# Mutating a minibinder against a Succinivibrio helix-turn-helix domain-containing protein

Target sequence: MYECSKLADNSKSVCPIARTVELIGGKYKAVILWHLKNETLRYSQLHRKISCATDKMLAQQLRELENDGLITRKVYPVVPPKTEYSLTQEGNLIIPVLEAMREFEEKFSGNKK

Starting binder sequence: STADELAAARLIKGIYEDPNGLDPDQYEAELRKKDPDAADDFKHYRLMYGDPAGIDKYIAKLEKKLAAEQQ

Predicted starting complex, target first:
């Protein structure tokens, strides 16, 4: 039997939908992944695209995405260090889901007339 | 690479430990006057790996990782 419910006896959800929400949940994780579609971005470029986010919040969410294997980070040994982010192969698997989320929002907004 | 990450961490440590240099906040502020993108990258690095208290621990972690990769 499969249930989308809170964690009872472990630290992880057993529901695939809940696991996916946990993976990309957070204020900016999905937006970060979307902006990395088909491109590598320097941190400063990514921050300009998500300018409402604080540096602290973005750093935390980028760290979590990297730890979860969805993005990779490349650090160049220059002064100051330049940091770039890209999707991993696993991170790219989420892009069709994000496309569907965008399509849902567009249809939902159009129906509010 | 691990070697590139270690080199970057050591460069940043040199900035932190310069006794005649600017502290990290002052260094970032001066950098922001010249190159805002570089200042954002520096601030980001500080948040990811810590100010002076954290950088030595991070360097030690990278040194262990690099040694393991070379075995």
């Amino acid at each position: 039997m499969y249930e989308c419910s809170k964690l009872a006896d472990n630290s992880k959800s057993v529901c695939p939908i809940a696991r996916t929400v946990e993976l990309i949940g957070g204020k900016y994780k999905a937006v970060i992944l979307w902006h990395l579609k088909n491109e590598t971005l320097r941190y400063s470029q990514l921050h300009r695209k998500i300018s409402c986010a604080t540096d602290k919040m973005l750093a935390q969410q980028l760290r979590e995405l990297e730890n979860d294997g969805l993005i990779t980070r490349k650090v160049y040994p220059v002064v100051p260090p330049k940091t770039e982010y890209s999707l991993t192969q696993e991170g790219n698997l989420i892009i069709p889901v994000l496309e569907a989320m965008r399509e849902f929002e567009e249809k939902f907004s159009g129906n509010k007339k | 690479s691990t070697a590139d990450e270690l080199a970057a961490a050591r460069l940043i440590k040199g900035i932190y430990e310069d006794p005649n240099g600017l502290d990290p906040d002052q260094y970032e502020a001066e950098l922001r006057k010249k190159d805002p993108d570089a200042a954002d990258d520096f601030k980001h690095y500080r948040l990811m790996y810590g100010d002076p208290a954290g950088i030595d621990k991070y360097i030690a972690k990278l040194e262990k990782k690099l040694a393991a990769e070379q075995q």

All structures and binding effects described here were inferred by computation, and none was observed in an experiment.

## Helices 1 and 3 against the target

The first candidate carried A7W/I12D/D37W/H44W. In the starting binder, A7 and I12 lay against target P77 and P81, and D37 touched target S44 and formed a salt bridge with R48. Binder H44 sat among target Y43, A59, T83 and Y85, hydrogen-bonding to Y85. Predicted binding was greatly reduced, and no reliable complex emerged. Tryptophan may have been too large for the histidine's site, though any of the mutations could have contributed.

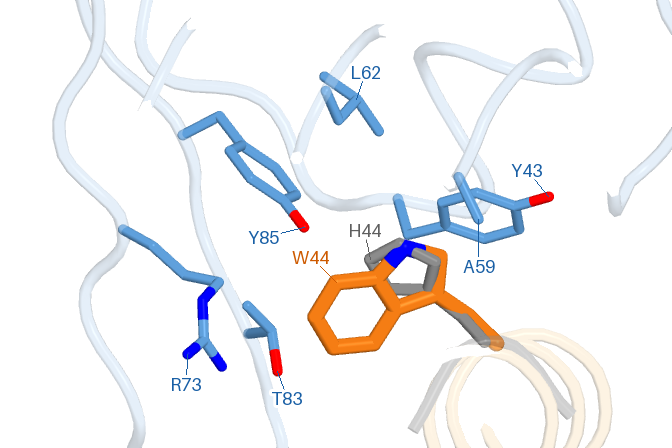
H44W, with the old side chain in gray, the new one in orange, and target residues including Y43, A59, T83 and Y85 in blue. Throughout, dashed lines are the polar contacts of just the one model drawn; a bond that most other predictions lack is treated as absent in the text.

E5G/I12L/Y27H/D37W changed the binder's salt-bridge partners for target R73 (E5) and R48 (D37), along with I12, on target P81, and Y27, which grazed target V79. It was far inferior to the starting design by the score. G5, L12 and H27 made no lasting contact, W37 lay across target S44, Q45 and R48, and binder F42 left target P80. Losing both charge pairs and proline packing together was the likely cost.

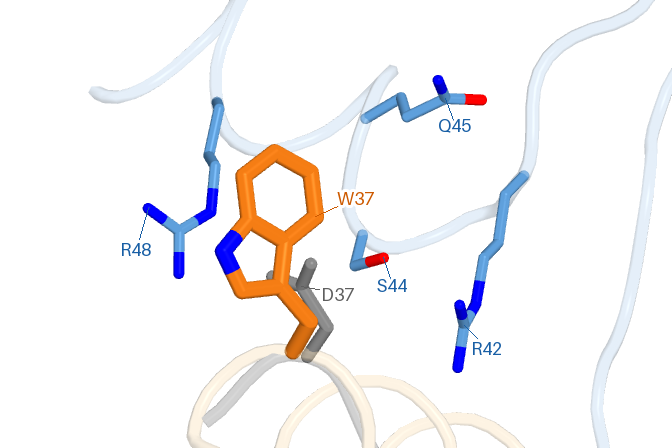
D37W beside target R42, S44, Q45 and R48.

L11I altered only the helix 1 leucine that rested on target P77, V78 and V79. Predicted binding was improved, and this candidate became the reference. Isoleucine kept those contacts and also reached target P81, while binder D41 gained target K82 and lost a hydrogen bond to the backbone of target S44. A side chain that branches nearer the backbone probably fitted this nonpolar loop more closely.

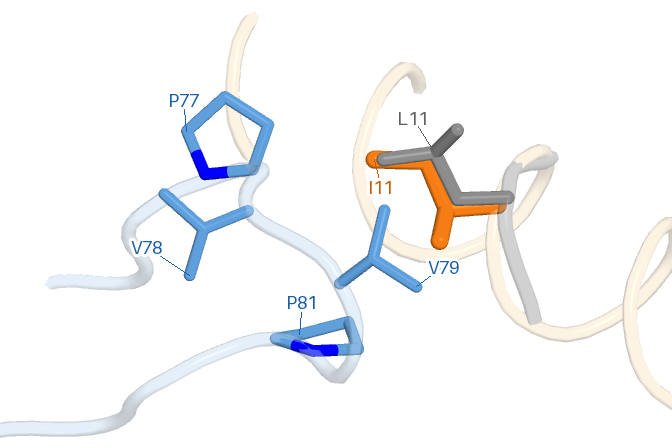
L11I against target P77, V78, V79 and P81.

I11L/D37Q/D40T/H44V restored the leucine and changed binder D37, paired with target R48; D40, on target Y43 and S44; and H44, bonded to target Y85. The set was predicted to weaken binding severely, and its placement on the target was uncertain. Glutamine lacks the charge for a salt bridge and valine cannot make histidine's hydrogen bond, but these effects could not be separated.

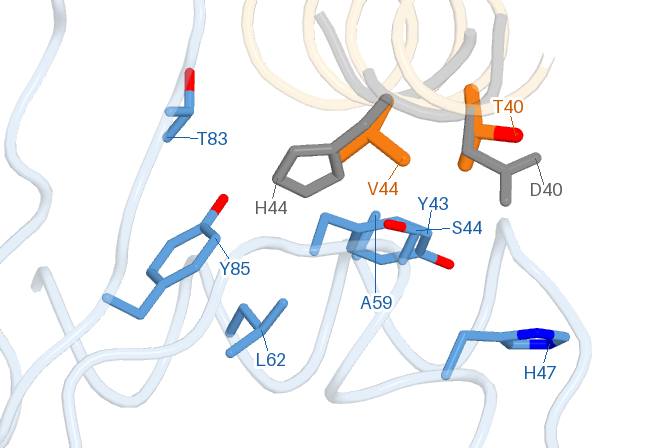
H44V and D40T near target Y43, S44, A59, T83 and Y85.

In E5N/A38V/Y49H/P52L, the binder residues replaced were E5, which paired with target R73 and touched V75; A38, on target P80; Y49, hydrogen-bonded to target R73; and P52, which had no stable contact. This candidate was superior by the score and became the reference, retaining I11. N5 gave up the salt bridge, V38 stayed on P80, and H49 both bonded to and leaned on R73. Binder Y45, L47 and M48 gained packing on target V75, A59 and R73, respectively. Helix 3 seemed better seated, although no single mutation could be credited.

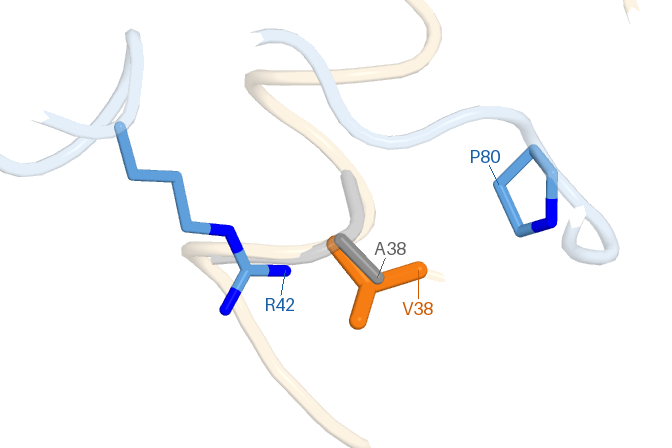
A38V beside target R42 and P80.

## Helix 3 and its surroundings

Binder L47 lay on target D55 and A59, with a backbone hydrogen bond to R63. Mutating it alone, as L47I, left predicted binding essentially unchanged. Isoleucine touched target D55 and K56 and lost the hydrogen bond, and binder Y45 and H49 lost packing on target V75 and R73. Those interactions were apparently dispensable here.

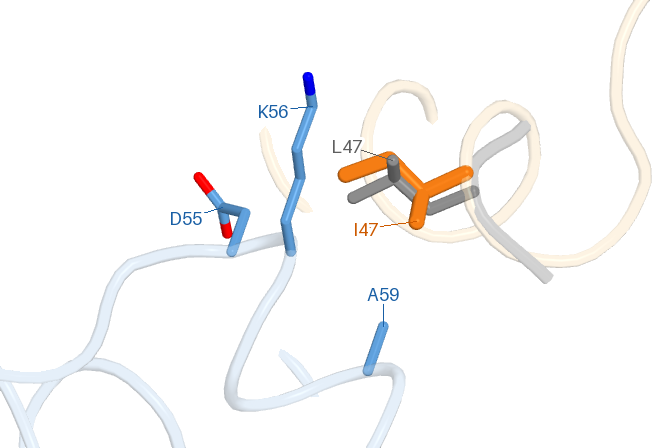
L47I with target D55, K56 and A59.

H44N replaced the binder histidine nestled among target Y43, A59, T83 and Y85. Predicted binding was sharply reduced. Asparagine still touched Y43 and hydrogen-bonded to Y85, but no longer packed against A59, T83 or Y85. The hydrogen bond was evidently not enough, and the site probably needed the size and shape of the imidazole ring, which would also fit the earlier tryptophan and valine candidates.

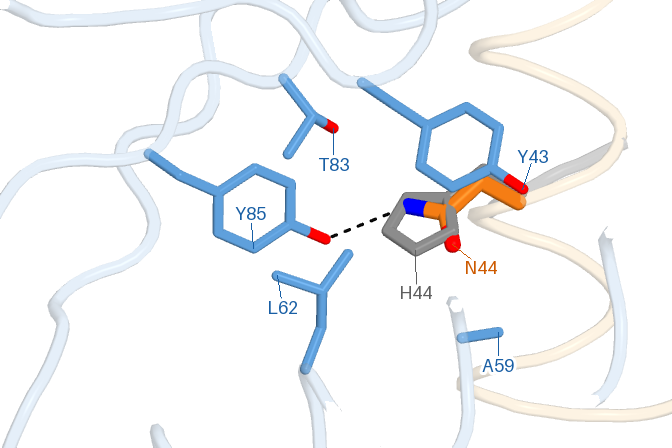
H44N among target Y43, A59, L62, T83 and Y85.

I12A/L31V/V38A/L47I trimmed binder side chains lying on target P81 (I12) and P80 (L31 and V38), and revisited L47, on target D55 and A59. The score was about level with the reference, which was kept. A12 only brushed P81 and V31 lost contact, while A38 stayed on P80 and I47 on D55 and A59. Binder I15 and Y27 now met P80, perhaps compensating for the smaller residues.

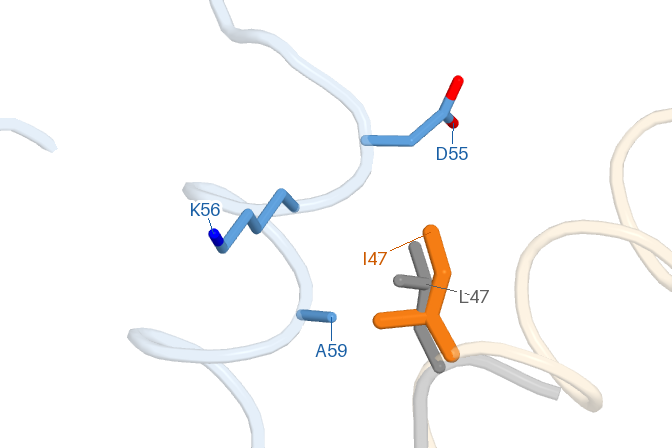
L47I next to target D55, K56 and A59.

## The face toward the target's strands and loops

D4V/Y45V/M48Y/H49W changed binder D4, on target P77; Y45, on target V75 and P81; M48, on target A59, R63 and R73; and H49, bonded to R73. The candidate was far inferior by the score. V4 only grazed V75, V45 kept just P81, and W49 traded R73 for V75. Y48 hydrogen-bonded to target E66 and, through a backbone interaction, to R63, but left A59. Binder D41 also lost packing on target R42, so the new bonds probably came with a poorer overall fit.

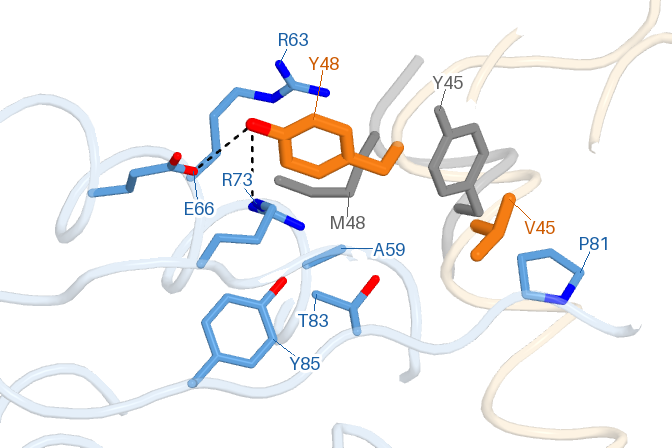
M48Y and Y45V near target A59, R63, E66, R73 and P81.

K65Q changed a lysine in binder helix 4 that had no persistent contact with the target. Predicted binding was unchanged, and the reference stood. Glutamine made no contact either, as expected for a position away from the interface.

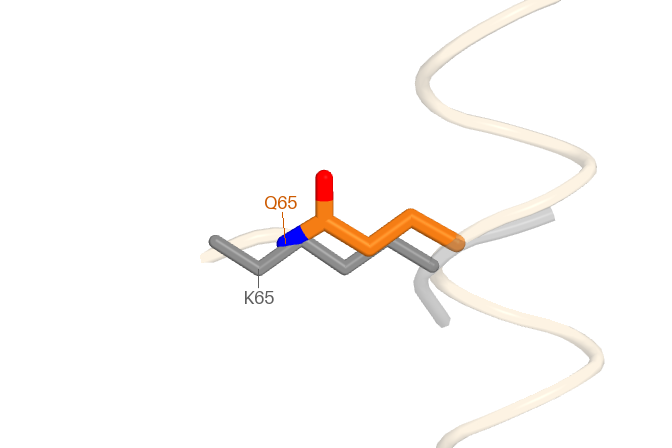
K65Q, with no target residue near enough to be drawn.

D4L/D41S/Y45R/M48Q involved binder D41, which formed a salt bridge with target R42 and touched K82, together with D4 (on target P77), Y45 (on V75 and P81) and M48 (on A59, R63 and R73). These mutations were predicted to weaken binding greatly, and the complex could not be modelled with confidence. Removing an acid and adding an arginine plausibly clashed with the target's basic residues nearby.

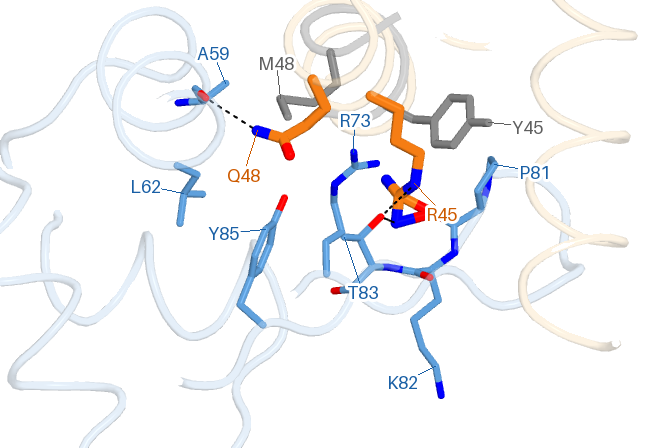
M48Q and Y45R near target A59, R73, P81, K82 and T83.

L31A shortened the helix 2 leucine that rested on target P80. The score hardly moved, and the mutation was not carried forward. Alanine lost the contact, but binder I15 and Y27 again met P80, and binder D37 gained a hydrogen bond to target S44. Neighbors seemed able to cover the proline.

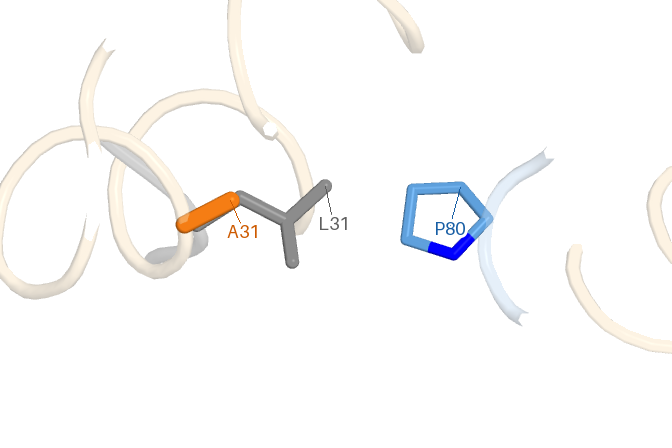
L31A beside target P80.

N5E/Y45F/M48Y/H49Y restored the starting residues at binder N5, which skimmed target V75, and H49, bonded to target R73. It also changed Y45, on target V75 and P81, and M48, on target A59, R63 and R73. Predicted binding was much reduced. E5 regained its salt bridge with R73 and F45 spread to target K82 and T83, but Y48 left A59 and Y49 scarcely reached R73. Binder D40 and D41 lost packing on target Y43 and R42. Both M48Y candidates showed those losses, hinting that a rigid ring displaced helix 3, though it was never tried alone.

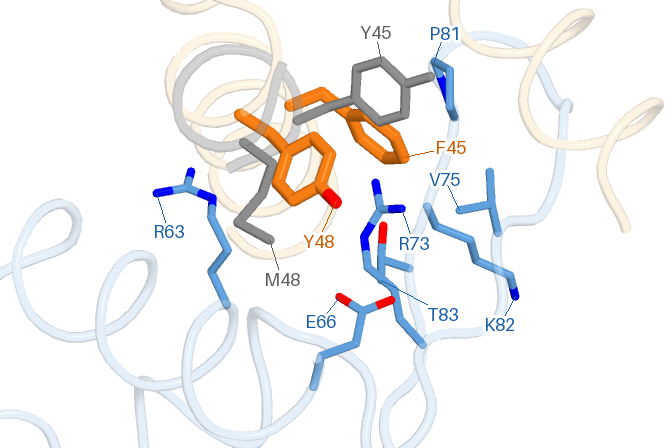
Y45F and M48Y near target R63, R73, V75, P81, K82 and T83.

## Polar and nonpolar contacts along helices 3 and 1

L47M put a flexible chain in place of the binder leucine on target D55 and A59. It was inferior to the reference by the score. Methionine shifted from A59 to target K56 and kept the backbone bond to R63, while binder Y45 lost target V75, and binder M48 and H49 lost packing on R73. The tolerated L47I had shown most of these changes, so the contacts did not clearly explain the difference.

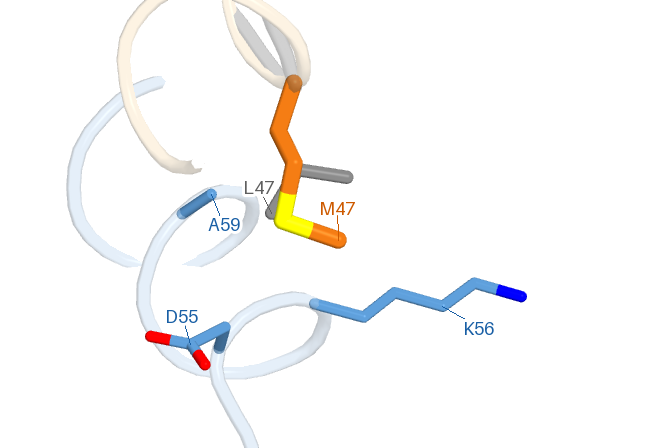
L47M with target D55, K56 and A59.

D41M replaced the binder aspartate that paired with target R42 and touched K82. This was predicted to weaken binding substantially. Methionine lay against target R42, K82 and T83 but could form no salt bridge. Extra packing apparently could not replace a negative charge between these basic residues.

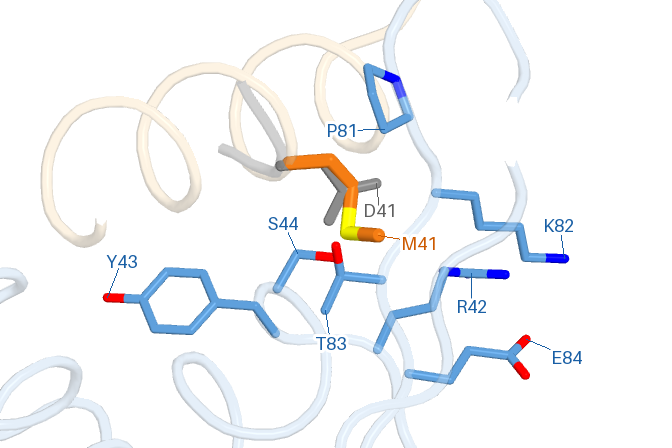
D41M near target R42, K82 and T83.

A8G/D41N/Y45R/M48E changed binder A8, on target P77 and P81; D41, paired with target R42; Y45, on target V75 and P81; and M48, on target A59, R63 and R73. Predicted binding was heavily reduced, with no dependable binding geometry. Neutralizing position 41 was a likely contributor, given D41M, though glycine may also have loosened helix 1 and the new charges may have upset nonpolar packing.

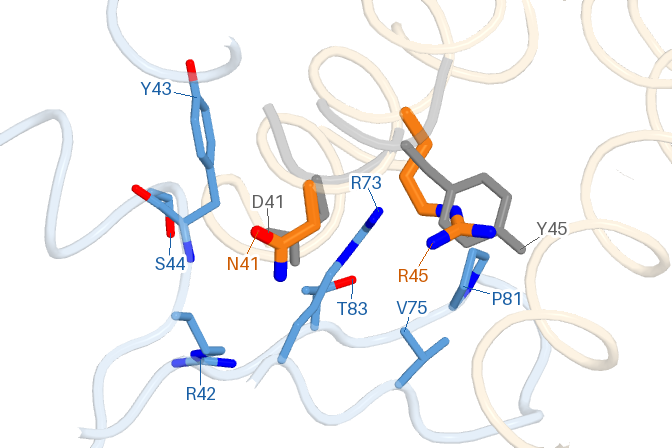
D41N and Y45R near target R42, R73, V75 and P81.

I11L on its own reverted the binder isoleucine lying on target P77, V78 and V79. The result was far inferior by the score. Leucine kept V78 and V79 but lost P77, as did binder D4 and A7, and binder A8 left target P81. Together with L11I, this suggested that isoleucine's shape held helix 1 against the loop.

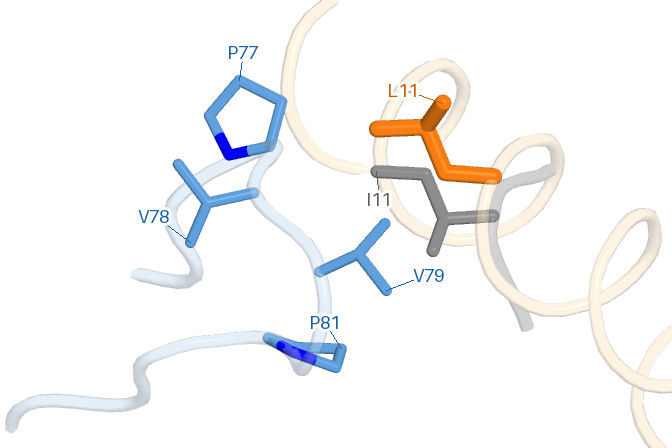
I11L against target P77, V78, V79 and P81.

A7L/L31A/D37L/K43R changed binder A7 and L31, on target P77 and P80, and binder D37 and K43, which formed salt bridges with target R48 and D55. Predicted binding was markedly reduced. L7 stayed on P77 and R43 kept the bridge to D55, but A31 lost contact and L37 touched only target S44. Since L31A alone was tolerated, suspicion fell on the lost R48 bridge or on crowding by L7, as binder D4 and I11 left target P77 and V78.

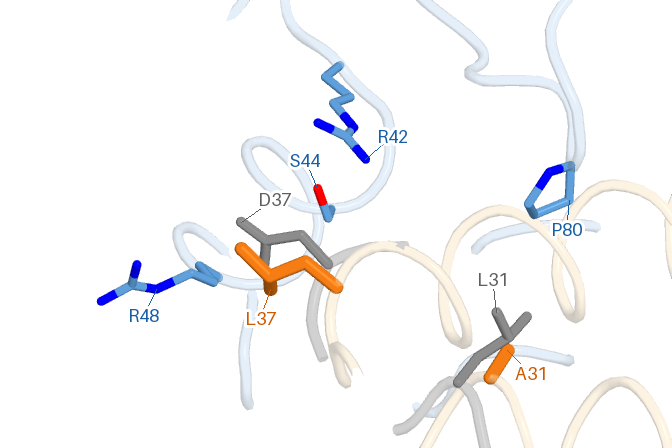
D37L and L31A near target R42, S44, R48 and P80.

## What the target wants from a binder

The best design carried E5N/L11I/A38V/Y49H/P52L. It was far superior to the start by the score, and its interface was predicted with confidence.

Final binder sequence: STADNLAAARIIKGIYEDPNGLDPDQYEAELRKKDPDVADDFKHYRLMHGDLAGIDKYIAKLEKKLAAEQQ

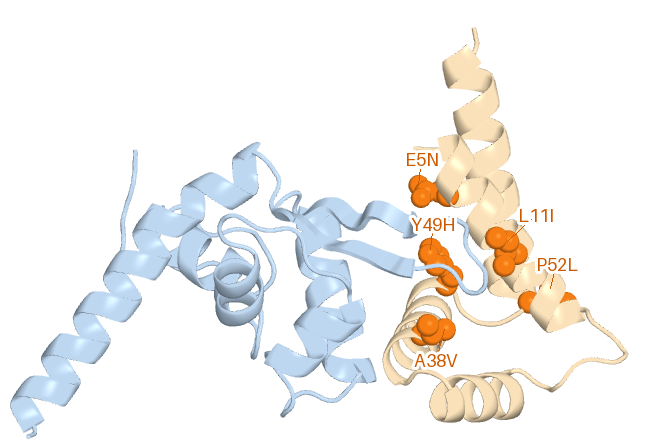
The final complex, with the target in pale blue, the binder in pale orange and the side chains that differ from the start as orange spheres.

The predictions favored three binder residues most clearly, each tested singly: isoleucine at 11 against the target's P77–V79 loop, histidine at 44 to fill the site by target Y43 and Y85, and aspartate at 41 opposite target R42. Leucine at 11, asparagine at 44 and methionine at 41 were each predicted to weaken binding greatly.

With less direct evidence, they favored an acid at binder 37 for target R48, a base at 43 for target D55, and small residues at 7 and 8 against the target's prolines. Binder Y45, M48 and H49 suited the surface around target V75 and R73, although they were only changed in combinations. Position 47 accepted leucine or isoleucine better than methionine, and 31 and 65 tolerated the mutations tried.

The changes to avoid, by these predictions, were removing the acids that face target R42 and R48 and reshaping the close-fitting side chains at 11 and 44. Added bulk or new contacts did not, in themselves, mean better predicted binding.